The starting design is a 69-residue helical minibinder against the RpiR-type helix-turn-helix domain of HexR, a transcriptional regulator from Escherichia coli. All structures and outcomes described here are model predictions, and none comes from an experiment.

Target sequence: MNMLEKIQSQLEHLSKSERKVAEVILASPDNAIHSSIAAMALEANVSEPTVNRFCRSMDTRGFPDFKLHLAQSLANG

Starting sequence: MTREQVENLIRIYRAVLPELRRLIEILATVSPEEARIYVGEGAEQYPRDAVEAFESATRTLAEYERMAA

Binder helix 1 lays Leu9, Ile12, Tyr13, Val16 and Leu20 across a largely nonpolar target surface formed by Ile33, Pro64, Leu68, Ala71, Gln72 and Ala75. Around it, binder Gln5 hydrogen-bonds to the backbone of target Ala75, binder Tyr13 and Tyr64 hydrogen-bond to target Gln72, and binder Glu19 pairs with target Lys67. From helix 3, Tyr46, Asp49, Glu52 and Ala53 meet a polar target patch comprising Asn52, Arg56, Arg61 and Asp65.

Each design mutates the best binder so far, called the parent sequence, and is compared with it.

## Design 1: Glu4Ala and Ala15Pro

Both mutations replace helix 1 residues that have no stable target contact. Predicted affinity decreases sharply, and neither is kept. The new residues also make no stable contact, while binder Asp49 loses its salt bridge to target Arg56. Proline may distort the helix because it lacks a backbone amide hydrogen, although its effect is not isolated.

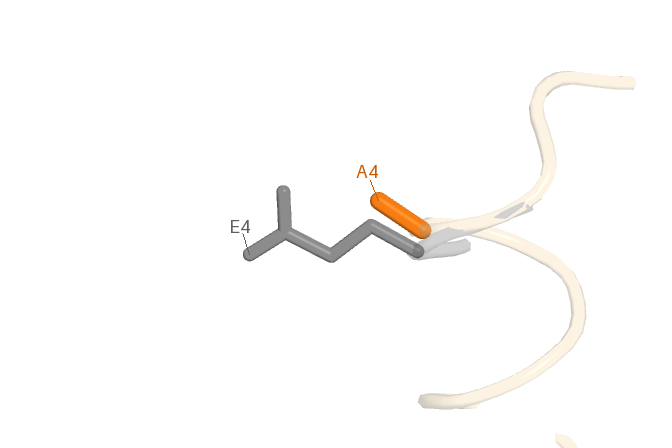
Glu4Ala, with the old side chain gray and the new one orange; target residues, blue in other close-ups, are too distant to appear. Throughout, dashed lines are the polar contacts of just the one model drawn; the text follows the consensus of the predictions, so the two can differ.

## Design 2: Asp49Ala

Asp49 in helix 3 forms a salt bridge with target Arg56 and rests against target Arg61. With alanine there, predicted affinity is essentially unchanged, and the parent sequence stays. Ala49 still touches Arg61, and Arg56 now bonds to the backbone of binder Val39 and Glu41, which may offset the lost charge pair.

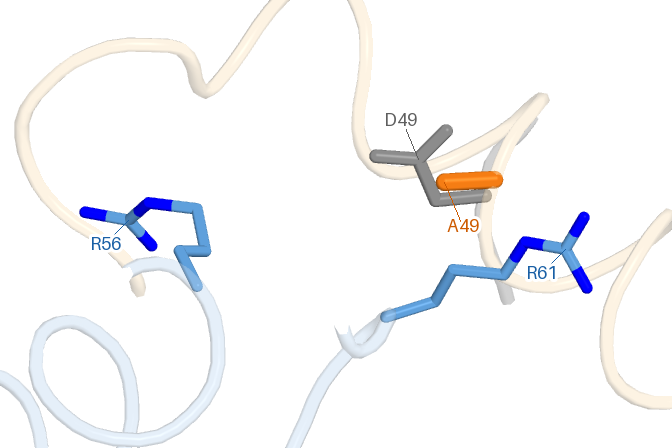
Asp49Ala beside target Arg56 and Arg61.

## Design 3: Asn8Phe and Asp49Ala

Asp49Ala again removes the bridge to target Arg56, while Asn8Phe replaces a helix 1 residue with no lasting contact. Predicted affinity increases, and both mutations enter the parent sequence. Phe8 lies against target Ala71 and Ala75, and new hydrogen bonds reach target Asn52, Arg56 and Gly62. Since Asp49Ala alone is neutral, the gain probably comes from the phenyl ring covering more nonpolar surface.

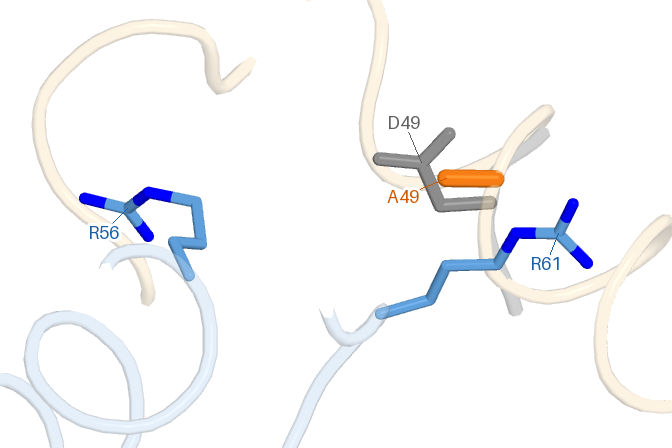
The Asp49Ala mutation of this pair, with target Arg56 and Arg61.

## Design 4: Ala53Val

Ala53 in helix 3 touches target Arg61 and Asp65. Valine increases predicted affinity slightly and is carried forward. It meets the same residues, perhaps filling the space beside them more snugly, and binder Glu52 gains a salt bridge to Arg61.

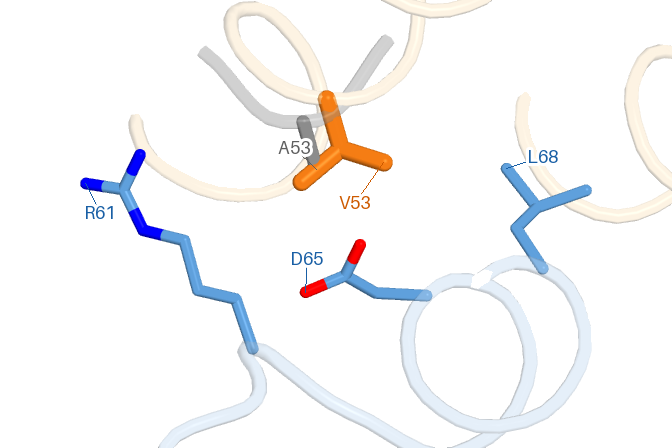
Ala53Val among target Arg61, Asp65 and Leu68.

## Design 5: Glu41Tyr and Ala49Tyr

Loop residue Glu41 bonds through its backbone to target Arg56, and Ala49 contacts target Arg61. Tyrosine at both positions brings a slight decrease in predicted affinity, so the pair is dropped. Tyr41 leans on Arg56 without the hydrogen bond, and Tyr49 meets Arg61. The added bulk may not repay the lost bond.

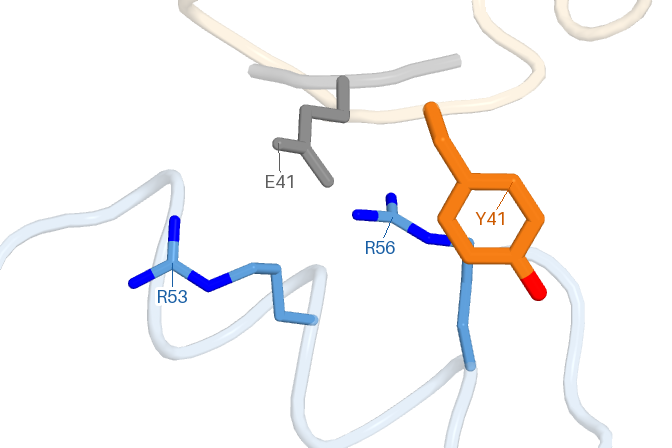
Glu41Tyr near target Arg53 and Arg56.

## Design 6: Ala49Gln and Glu52Tyr

Ala49 and Glu52 both contact target Arg61, the latter through a salt bridge. Predicted affinity holds about level after their replacement, and the parent sequence stands. Gln49 and Tyr52 both lie against Arg61, suggesting that packing can substitute for the charge pair.

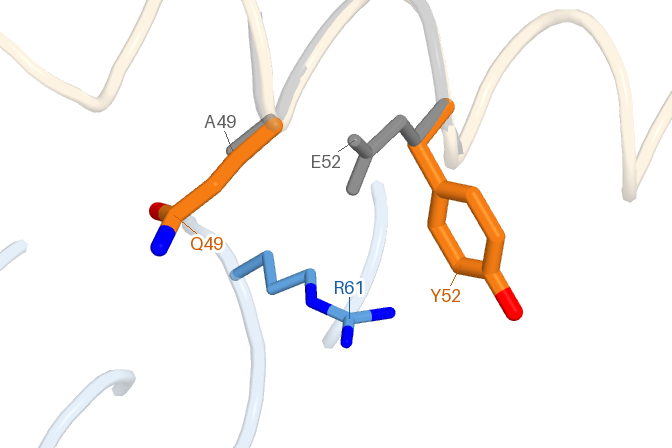
Ala49Gln and Glu52Tyr around target Arg61.

## Design 7: Ile12Trp

Ile12, midway along helix 1, sits against target Ile33, His34 and Ala71. Tryptophan causes a large decrease in predicted affinity and is discarded. It additionally reaches target Lys67 and Leu68 and bonds to the Lys67 backbone, but binder Tyr64 loses its bond to target Gln72, and binder Val16 and Ala49 lose contacts. The bulky ring probably disturbs the surrounding fit.

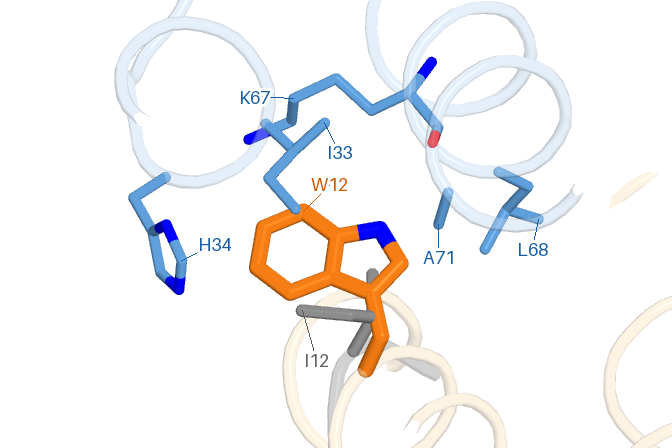
Ile12Trp with target Ile33, His34, Lys67, Leu68 and Ala71.

## Design 8: Tyr13Asp

Tyr13 in helix 1 covers target Leu68 and hydrogen-bonds to target Gln72. Predicted affinity decreases steeply with aspartate, leaving the parent sequence in place. The binder can no longer be placed reliably, so its new contacts are unknown. A short, charged side chain likely supplies neither the ring's nonpolar surface nor its reach.

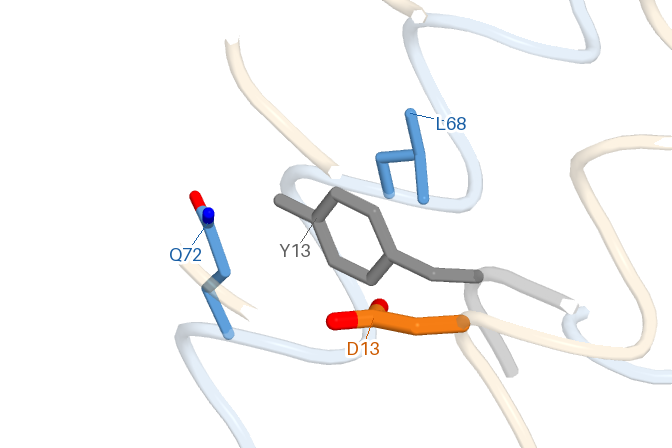
Tyr13Asp beside target Leu68 and Gln72.

## Design 9: Phe8Lys and Leu9Asn

Phe8 contacts target Ile33, Ala71, Leu74 and Ala75, and Leu9 contacts target Ala71, Gln72 and Ala75. Replacing both greatly decreases predicted affinity, and neither mutation is retained. No dependable binding arrangement emerges. Polar side chains presumably suit this hydrophobic patch poorly, though the two effects cannot be separated.

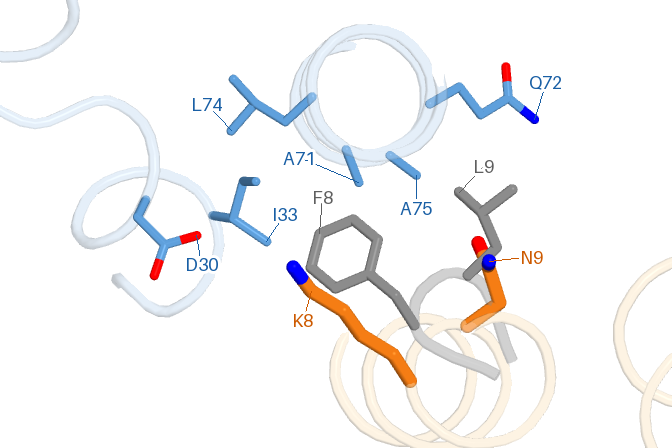
Phe8Lys and Leu9Asn with target Ile33, Ala71, Gln72, Leu74 and Ala75.

## Design 10: Gln5Asp and Phe8Ser

Gln5 bonds to the backbone of target Ala75, beside the patch under binder Phe8. The two mutations produce a large decrease in predicted affinity and are dropped. The binder's position is again uncertain. Serine probably leaves the patch uncovered, and an aspartate side chain cannot donate glutamine's hydrogen bond; either loss could contribute.

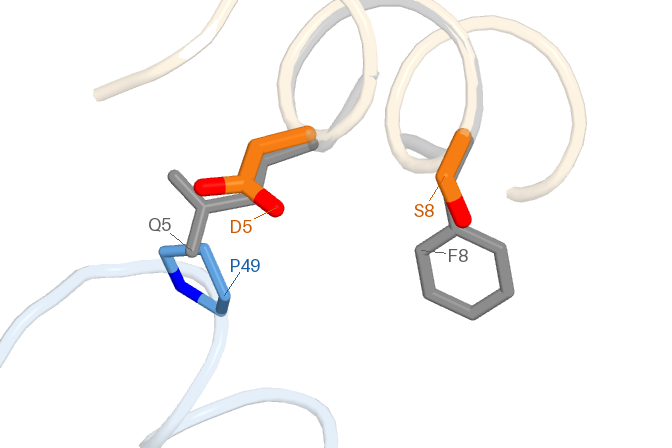
Phe8Ser and Gln5Asp, with the old binder overlaid on the new pose and target Pro49 drawn.

## Design 11: Phe8Trp and Val53Ala

This design enlarges the ring facing target Ile33, Ala71, Leu74 and Ala75, and shrinks the side chain facing target Arg61 and Asp65. Predicted affinity decreases, so the parent sequence remains. Both positions keep their partners, but binder Ile12 parts from target Ala71, and binder Val16 from target Lys67. Undoing valine's small gain plausibly explains some of the decrease, and tryptophan may crowd its neighbors.

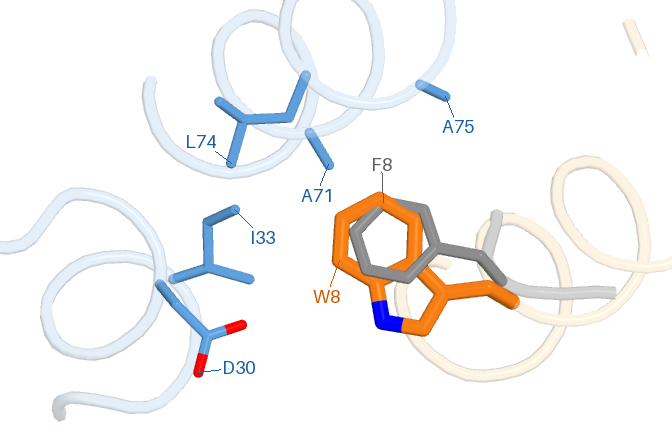
Phe8Trp with target Asp30, Ile33, Ala71, Leu74 and Ala75.

## Design 12: Val39Leu

Val39 in helix 2 only grazes target Pro49, Asn52 and Arg56. Leucine leaves predicted affinity about the same and is not adopted. Its contacts are equally faint, suggesting that this side chain contributes little.

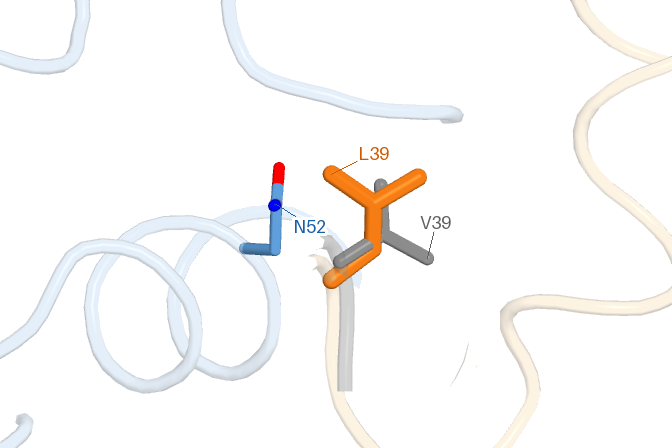
Val39Leu near target Asn52.

## Design 13: Glu52Asp and Val53Lys

Glu52 pairs with target Arg61, while Val53 rests against target Arg61 and Asp65. A decrease in predicted affinity follows their mutation, and the pair is set aside. Lys53 forms a salt bridge with Asp65, but the shorter Asp52 loses Arg61, as does binder Ala49. The new bridge apparently fails to compensate, perhaps because lysine also brings positive charge close to Arg61.

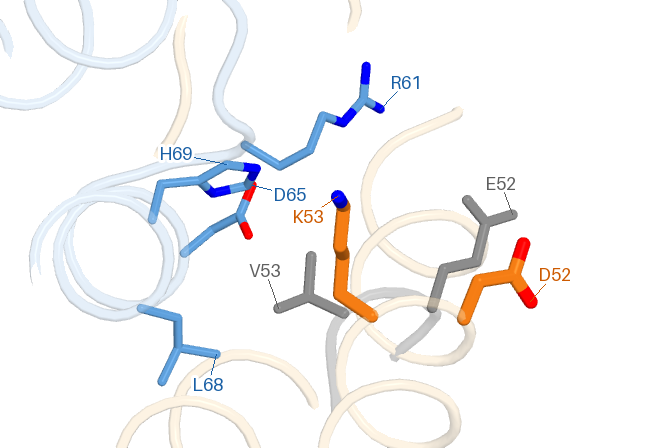
Val53Lys and Glu52Asp with target Arg61, Asp65, Leu68 and His69.

## Design 14: Tyr38Met and Gln45Glu

Tyr38 in helix 2 brushes target Glu48, Pro49 and Asn52, and Gln45 in helix 3 has no persistent contact. Predicted affinity increases, and both mutations join the parent sequence. Met38 remains marginal and Glu45 has no stable partner, although the backbone of binder Val39 gains a bond to target Asn52. The contacts do not clearly explain the gain or assign it to either mutation.

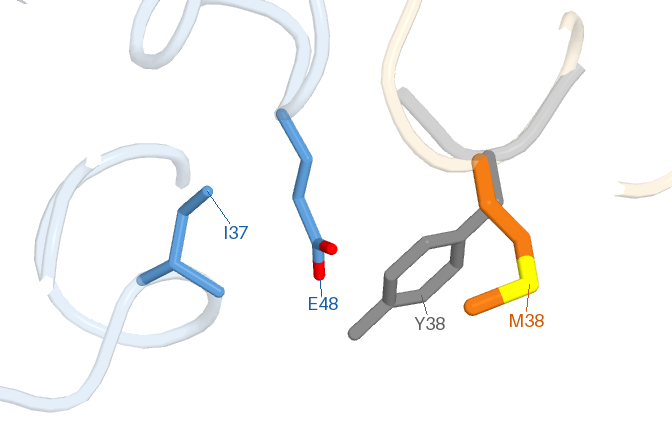
Tyr38Met near target Ile37 and Glu48.

## Design 15: Met38Tyr and Ala49Asn

Met38 skims target Glu48, Pro49 and Asn52, and Ala49 touches target Arg61. Together the mutations decrease predicted affinity, and neither is kept. Tyr38 bonds through its backbone to Asn52, Asn49 retains Arg61, and binder Glu45 pairs with target Arg56. These contacts do not account for the loss, which could reflect a preference for methionine at 38 or a cost of asparagine in helix 3.

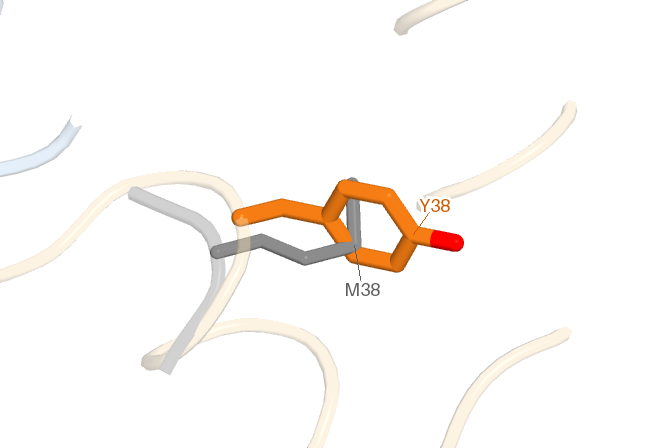
Met38Tyr, with no target residue near enough to be drawn.

## Design 16: Leu23Tyr and Ile37Phe

Binder Leu23 in helix 1 lightly contacts target Pro64, and binder Ile37 in helix 2 just reaches target Pro49. With aromatic rings at both sites, predicted affinity decreases and the parent sequence stays. Tyr23 grazes target Ile37, Glu48 and Asn52, Phe37 remains peripheral, and binder Val39 loses its bond to Asn52. The larger side chains may shift helix 2.

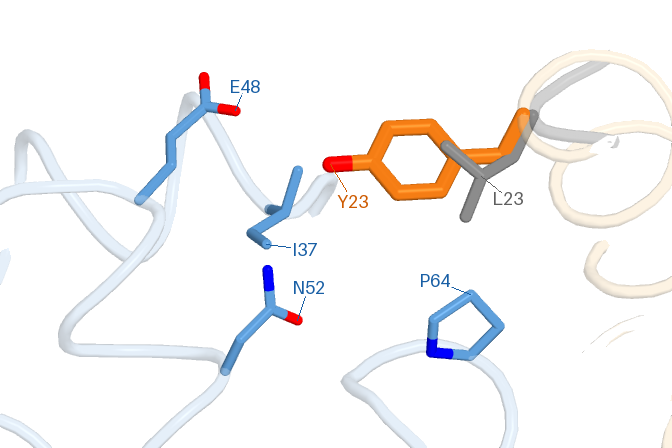
Leu23Tyr with target Ile37, Glu48, Asn52 and Pro64.

## Design 17: Val39Leu and Tyr46Glu

The Val39 backbone bonds to target Asn52, and Tyr46 in helix 3 lies over target Gly62. Predicted affinity decreases on replacing them, and the mutations are dropped. Leu39 preserves the bond, while Glu46 takes over the salt bridge to target Arg61 from binder Glu52. Because Val39Leu alone is neutral in an earlier parent sequence, losing the tyrosine ring is the likelier cause.

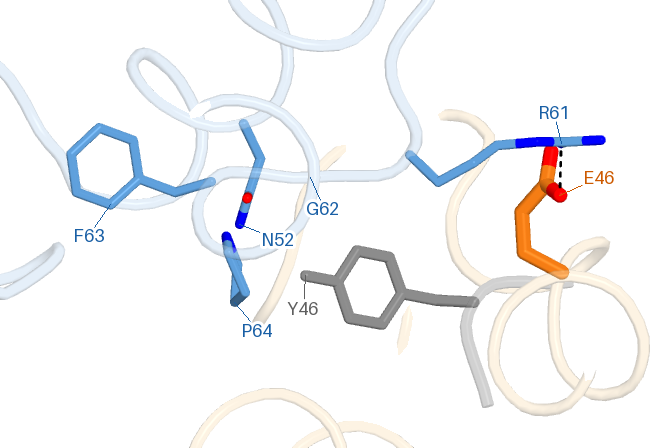
Tyr46Glu among target Asn52, Arg61, Gly62, Phe63 and Pro64.

## Resulting sequence and target preferences

Design 14 is the best overall, carrying Asn8Phe, Tyr38Met, Gln45Glu, Asp49Ala and Ala53Val. Its predicted affinity is far above that of the starting design, and its interface is modelled with confidence.

Final sequence: MTREQVEFLIRIYRAVLPELRRLIEILATVSPEEARIMVGEGAEEYPRAAVEVFESATRTLAEYERMAA

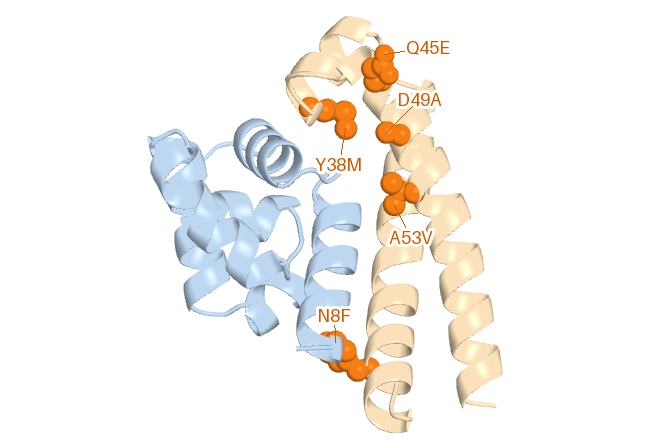
The final complex, with the target pale blue, the binder pale orange and side chains that differ from the start as orange spheres.

The predictions favor a closely fitted hydrophobic face on binder helix 1: phenylalanine at 8, aliphatic residues at 9, 12, 16 and 20, and tyrosine at 13 to cover target Leu68 and bond to target Gln72. Binder Gln5, Glu19 and Tyr64 supply polar contacts around that face, though none is varied alone. Opposite target Arg61, Gly62 and Asp65, the favored binder residues are tyrosine at 46 and, modestly, valine at 53, with alanine sufficient at 49 and some latitude at 52. Methionine at 38 and glutamate at 45 are favored as a pair.

The predictions most strongly disfavor charged or small polar residues in the helix 1 face, tryptophan at 12 and, probably, proline within that helix. They also weigh against paired aromatic residues at binder positions 23 and 37, and against counting on new salt bridges in the polar patch to raise predicted affinity.